# Reshaping a nanobody against a RelE/ParE family toxin

Our target is a RelE/ParE family toxin from a type II toxin-antitoxin system of Flavobacterium sp.

Here is its sequence: MYSIHWSKLAEITFSEEMDFIFEKWNQKEVDKFGLLVQNCLQSISENPKIGKNESENQVYSFVISKQTTIYFKISEIELRIDLILFWNNKKNPILLDKYLNY

And here is the 122-residue nanobody we start from: QVQLQESGGGLVQAGGSLRLSCAASGNIFFYLSYGWYRQAPGKERELVAGIMFSDSKEYADSVKGRFTISRDNAKNTVYLQMNSLKPEDTAVYYCAVSNGKFRRSSDHPAYWGQGTQVTVSS

Here is the predicted structure of the unmutated complex.
């Protein structure tokens, strides 16, 4: 129902997560992560309110796995979801605030 | 596992056009990004054009304005429209697939096609 739009930062951070998984494990684990993301994006596109409202600048989050959380905004007029970034949950959360307060 | 089959190469006179196709089969995931690379005799393989899973596009400076990359997701096919061809475009052109965004263009594509020859006569 909602369309998905990828910001430049979302493209970069998604690719970095896939590179990390490939370097640490293998292509099979990359494929599993990719399928997990695909399923999560499908769910968000059908009902974006399943994401947690972070209350600041109408940013929503959705935990994909123990390792990764996706952050996005919703454009209700355009029925569009704007992906902001894929966040590695082990990173310093102060860095996350910088990305989300731009 | 992804298999890539290039087609559309051939002999063309300078100033002419060719359209390359790359048909992908196997485990096709949404996050795959496609690139066209080329390798001339005695030279290293170089990225010519890339199309990200997000539909963002990149081109080598030497082909900007002349080449256009596109894709048809229903057919799992990527195209390279090559216009205003020059003799220095002569090379074997390869289709390749990467996971996510191309970083440093050709660092480690996951899968490669076998290549298709493009020859531009003066």
């Amino acid at each position: 129902m909602y369309s998905i739009h990828w910001s430049k930062l979302a493209e970069i951070t998604f690719s970095e997560e896939m590179d990390f998984i490939f370097e640490k494990w293998n292509q099979k684990e990359v494929d599993k992560f990719g399928l997990l993301v695909q399923n999560c994006l499908q769910s968000i596109s059908e009902n974006p309110k399943i994401g947690k409202n972070e209350s600041e600048n109408q940013v929503y989050s959705f935990v994909i796995s123990k390792q990764t959380t996706i952050y996005f905004k919703i454009s209700e007029i355009e029925l569009r979801i704007d992906l902001i970034l894929f966040w590695n949950n082990k990173k310093n959360p102060i860095l996350l605030d910088k990305y989300l307060n731009y | 596992q992804v298999q890539l089959q290039e087609s559309g190469g051939g002999l063309v006179q300078a100033g002419g056009s060719l359209r390359l196709s790359c048909a992908a089969s196997g485990n096709i995931f949404f996050y795959l990004s496609y690139g066209w690379y080329r390798q001339a005799p005695g030279k290293e393989r170089e990225l010519v054009a890339g199309i990200m899973f997000s539909d963002s596009k990149e081109y080598a400076d030497s082909v900007k304005g002349r080449f256009t990359i596109s894709r048809d997701n229903a057919k799992n096919t990527v195209y390279l429209q090559m216009n205003s061809l020059k003799p220095e475009d002569t090379a074997v052109y390869y289709c390749a697939v990467s996971n996510g965004k191309f970083r440093r263009s050709s660092d480690h594509p996951a899968y490669w096609g076998q290549g298709t020859q493009v020859t531009v006569s003066s």

The site is mostly helical. The toxin offers a hydrophobic surface that includes W6, F14, M18, V37 and L41, along with charged and polar side chains such as E11, Q27, D31 and Q38. We number sequentially along each chain, without an antibody numbering scheme.

None of these binders has been made or tested, so every structure and outcome is computed. We compare each mutant with the parent sequence, meaning the best design up to that point.

## I28N

Let's begin in CDR1. Following I28N, predicted binding is enhanced. The isoleucine has no stable partner, whereas the asparagine makes a backbone hydrogen bond with target Q38. That may outweigh the contact that neighbouring F29 loses with target D31. This mutant becomes the parent sequence.

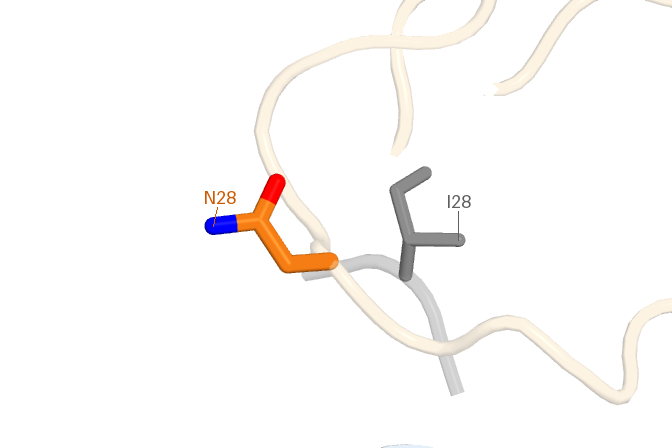
I28N with the old binder laid onto the new pose, the old side chain gray and the new orange; target residues, blue in other close-ups, are too distant to appear. Here and below, any dashes link polar atoms that lie close in one sampled model; the text counts only contacts that most of the models share.

## F53K

With F53K, in CDR2, the modelled grip loosens sharply. The phenylalanine rests against target W6, E11, F14 and M18, and with lysine the nanobody cannot be placed reliably. Burying a charge in this largely hydrophobic patch is probably costly, even with E11 nearby.

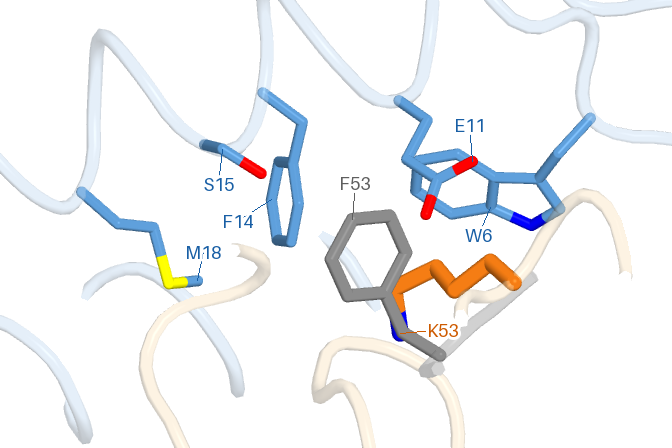
F53K beside target W6, E11, F14, S15 and M18.

## Y31E, A110I and Y111R

The mutant combining Y31E, A110I and Y111R falls far below the parent sequence in predicted binding. In the parent's model, binder Y31 lies against target W6, Q38 and L41. Binder A110 and Y111 touch target Q27, and Y111 hydrogen-bonds to target D31. The mutant has no convincing pose. Trading aromatic rings for charges may be responsible, but we cannot separate the substitutions.

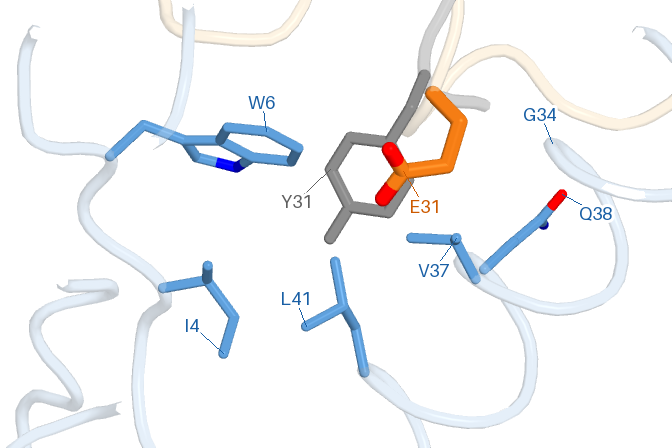
Y31E among target W6, G34, V37, Q38 and L41.

## S54D

With S54D present, the binder's hold is expected to loosen greatly. The serine touches target W6 and hydrogen-bonds to E11, while the aspartate mutant finds no dependable position. Repulsion between the new carboxylate and E11 is a likely reason.

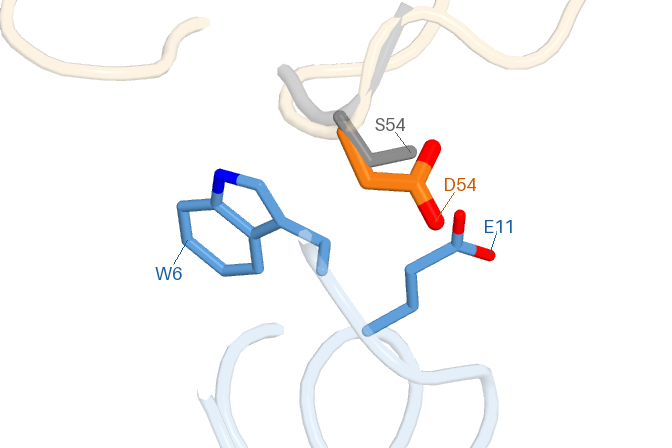
S54D laid onto the parent's pose, with target W6 and E11.

## F53L

Following F53L, computed binding is reduced. Leucine still meets target W6 and F14 but no longer reaches E11 or M18. Binder M52 and S54 gain contacts with target E11, while S56 loses its hydrogen bond there. It seems that hydrophobicity alone does not replace the broad ring in this parent.

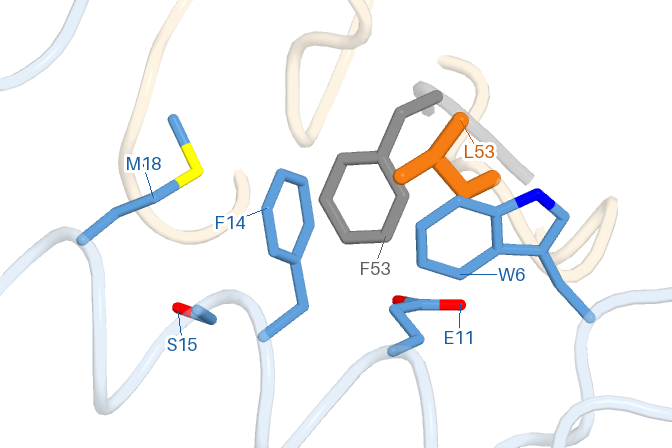
F53L with target W6, E11, F14, S15 and M18.

## Y31K, M52Y and N99S

Now take Y31K, M52Y and N99S together, and the predicted grip loosens drastically. The parent's Y31 sits on a partly hydrophobic patch, and its M52 only grazes target E11 and S15. Its N99, in CDR3, meets target M18 and V30 and hydrogen-bonds to Q27. No trustworthy complex emerges for the mutant, so we cannot assign the damage.

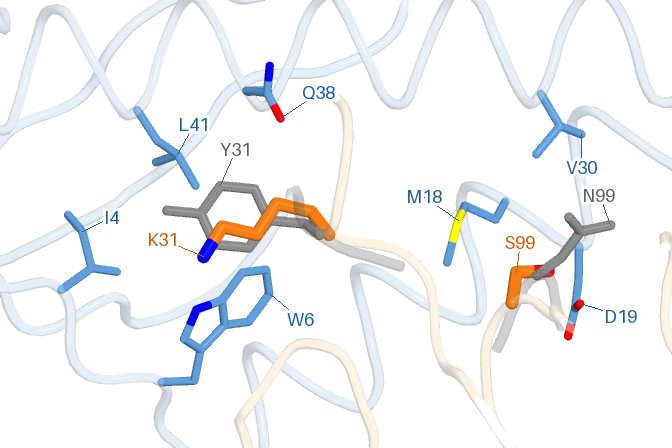
N99S and Y31K laid onto the parent's pose, near target W6, M18, V30, Q38 and L41.

## G100K

The G100K mutant is predicted to underperform the parent sequence. Glycine brushes target S15 and M18, and lysine merely brushes D19 and F22. Meanwhile, target Q27 loses its hydrogen bond with binder N99 and its packing with A110 and Y111. Perhaps the added side chain disturbs CDR3 for little return.

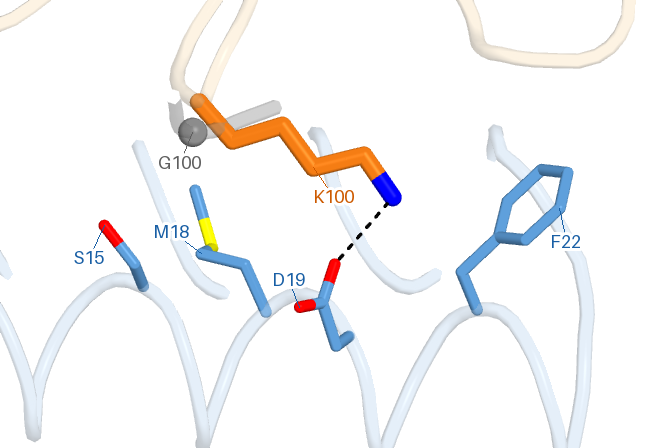
G100K near target S15, M18, D19 and F22.

## F53M

With F53M in place, the modelled hold loosens. Methionine keeps the ring's contacts with target W6, E11 and F14 but misses M18, and binder S56 again loses its hydrogen bond to E11. As with leucine, an aliphatic chain appears to fill this space less well.

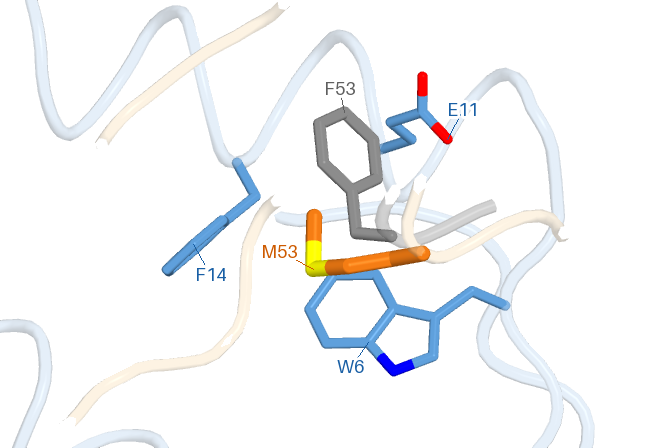
F53M with the old binder laid onto the new pose, beside target W6, E11 and F14.

## N99Q

Following N99Q, predicted binding is greatly reduced. Glutamine is only a methylene longer. It keeps the hydrogen bond to target Q27 and the contact with V30 but loses M18, while binder K101 gains a backbone hydrogen bond to target S15. These contacts do not explain so large a drop.

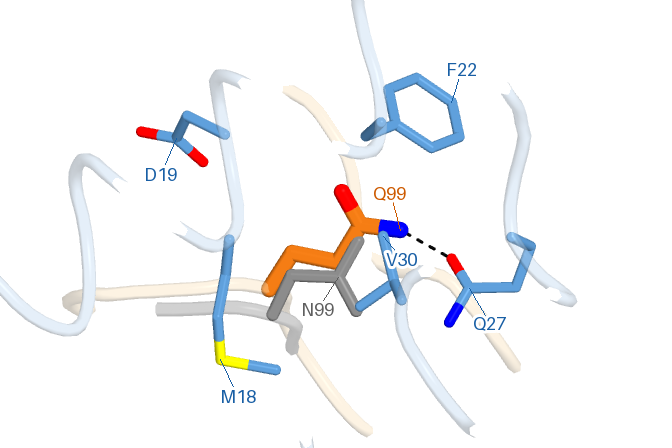
N99Q with target M18, D19, F22, Q27 and V30.

## F29I, F53L and Y111L

The computed grip of the F29I, F53L and Y111L mutant loosens. The pose shifts, and binder position 29 goes from resting on target G34 and Q38 to skimming Q38. L53 misses target M18, and L111 gives up the tyrosine's contact with Q27 and hydrogen bond to D31. F53L is unfavorable alone, so the cost of the other substitutions is uncertain.

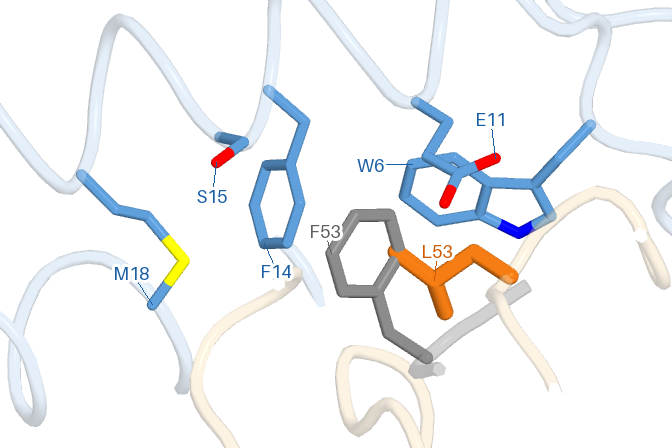
F53L in this triple mutant, with target W6, E11, F14, S15 and M18.

## F30L, F53I and N99F

The mutant with F30L, F53I and N99F is predicted to underperform the parent sequence by a wide margin. Binder F30 ordinarily lies against target Q38 and makes a backbone hydrogen bond with it, so every CDR has a contacting residue replaced. The mutant's placement is too uncertain to show which change matters most.

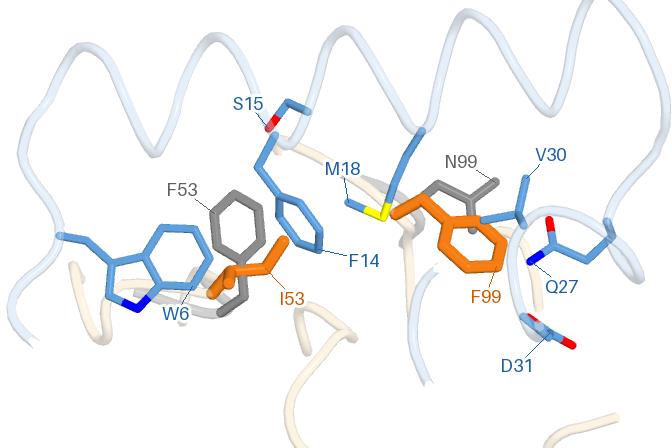
N99F and F53I laid onto the parent's pose, near target W6, F14, M18, Q27 and V30.

## F29S, N99L and G100E

Given F29S, N99L and G100E, the hold is expected to loosen. S29 has no lasting contact, and L99 touches target Q27 without the former hydrogen bond. E100 reaches target F22, but binder A110 and Y111 let go of Q27, and Y111 loses its bond to D31. The new contact apparently cannot compensate.

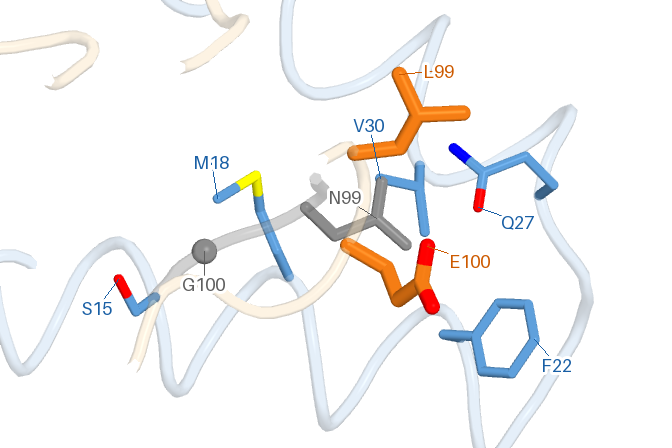
N99L and G100E with target S15, M18, F22, Q27 and V30.

## S56I

Following S56I, modelled binding falls steeply. The serine hydrogen-bonds to target E11, and with isoleucine no credible binding arrangement is found. A branched hydrophobic side chain probably suits this charged part of the site poorly.

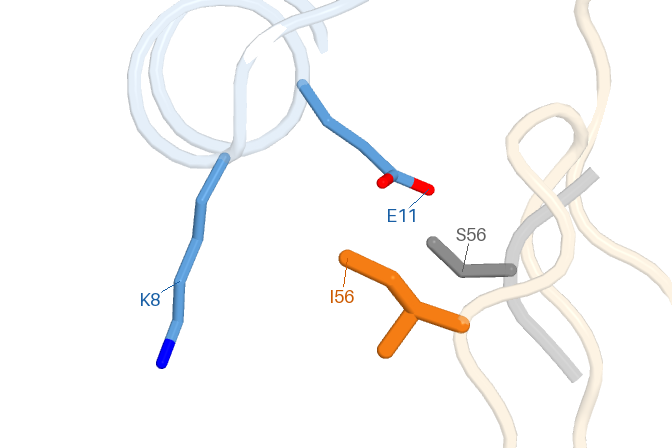
S56I beside target K8 and E11.

## Y31N, S54Y and S56D

With Y31N, S54Y and S56D, the predicted grip loosens severely. We remove a packing ring and replace the serines that hydrogen-bond to target E11, and the model offers no reliable pose. Bulk and negative charge beside E11 are plausible problems, though neither is isolated here.

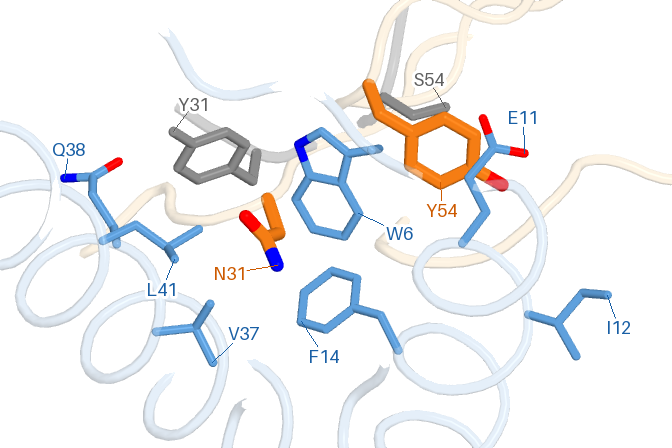
Y31N and S54Y laid onto the parent's pose, near target W6, E11, F14, Q38 and L41.

## Y31W, N99D and G100N

Predicted binding of the Y31W, N99D and G100N mutant roughly parallels the parent's. In a shifted pose, binder W31 lies across target F14, M18, D31, G34 and L35, and binder F30 picks up W6 and V37. N100 reaches target Q27, but D99, A110 and Y111 lose their contacts. Gains in CDR1 may be balancing losses in CDR3. The parent sequence still carries only I28N.

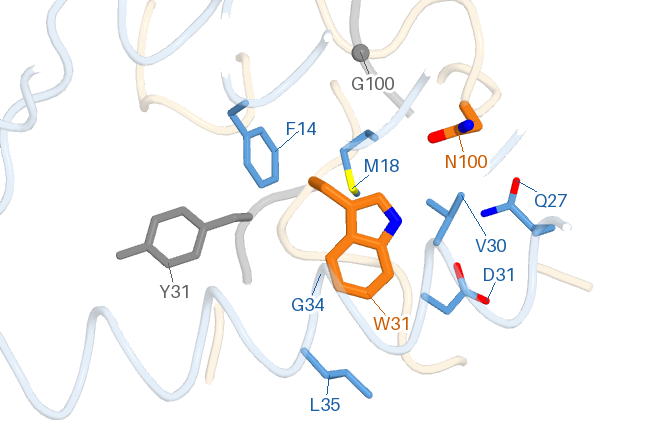
Y31W and G100N with target F14, M18, Q27, D31, G34 and L35.

## L32V, F53I and K101R

Provided L32V, F53I and K101R are present together, the hold is predicted to tighten. Where L32 has no consistent contact, V32 meets target F14 and S15. Where K101 grazes target S15, R101 forms a salt bridge with E11. The pose shifts, I53 retains only target W6 and E11, and binder F30 gains W6 and L41, although S56 loses its bond to E11.

Notice that the ring at 53 is dispensable here, possibly because valine now covers target F14. We cannot credit any one substitution, and all three pass into the parent sequence.

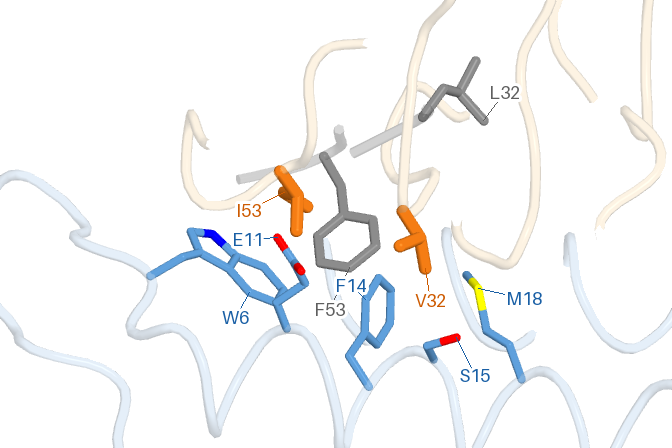
F53I and L32V with target W6, E11, F14, S15 and M18.

## M52T

Following M52T, predicted binding is enhanced. Methionine simply leans on target E11, whereas threonine keeps that contact and adds a hydrogen bond. A small hydroxyl-bearing side chain is plausibly the better partner for a carboxylate, and this substitution is kept.

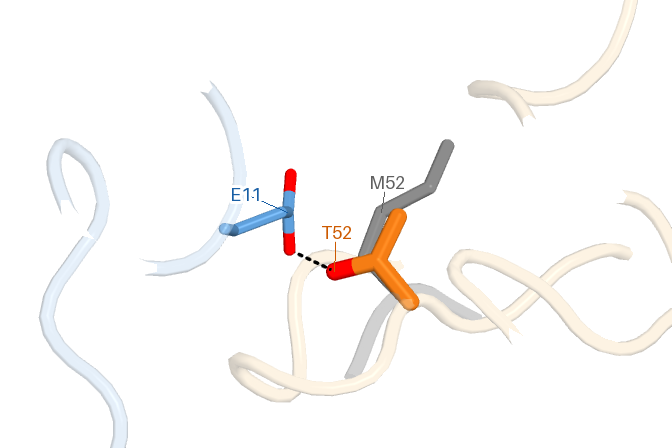
M52T beside target E11.

## I28N, L32V, M52T, F53I and K101R together

That gives us the best design overall: QVQLQESGGGLVQAGGSLRLSCAASGNNFFYVSYGWYRQAPGKERELVAGITISDSKEYADSVKGRFTISRDNAKNTVYLQMNSLKPEDTAVYYCAVSNGRFRRSSDHPAYWGQGTQVTVSS

With I28N, L32V, M52T, F53I and K101R, it is predicted to bind far better than the starting nanobody, although confidence in the modelled interface is only moderate.

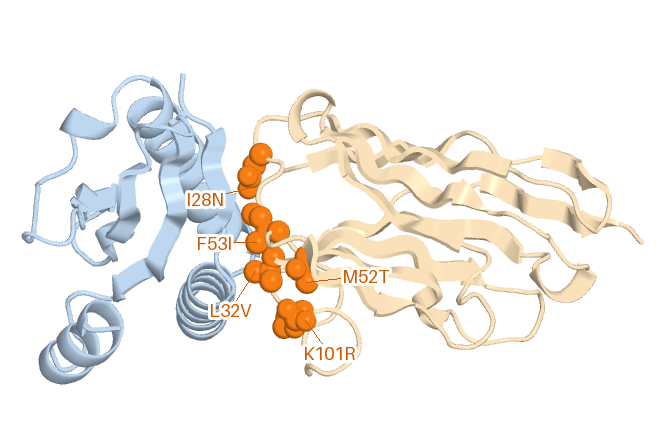
The whole final complex, with the target pale blue, the binder pale orange and the side chains that differ from the start as orange spheres.

So what does this toxin want from a binder? The predictions favor surrounding target E11 with small hydrogen-bond donors and a positive charge, here binder T52, S54 and R101. They also favor a small polar residue at binder position 56, where serine ends up bonding to target K8.

On the hydrophobic surface, they favor nonpolar coverage. Binder F30 spans target W6, V37 and L41, V32 covers F14, and I53 meets W6. Phenylalanine beats every single substitution tried at 53, and isoleucine succeeds only in company with V32 and R101. Asparagine is preferred to isoleucine at binder position 28, where it finally rests on target G34 and L35. Completing the interface, binder N99 hydrogen-bonds to target Q27, and binder Y31 and Y111 to target D31.

The predictions argue against lysine at binder position 53 or 100, an acid at 54, a bulky hydrophobe at 56 and a longer amide at 99. They favor keeping the CDR3 contacts with target Q27 and D31 unless new packing elsewhere makes up for them.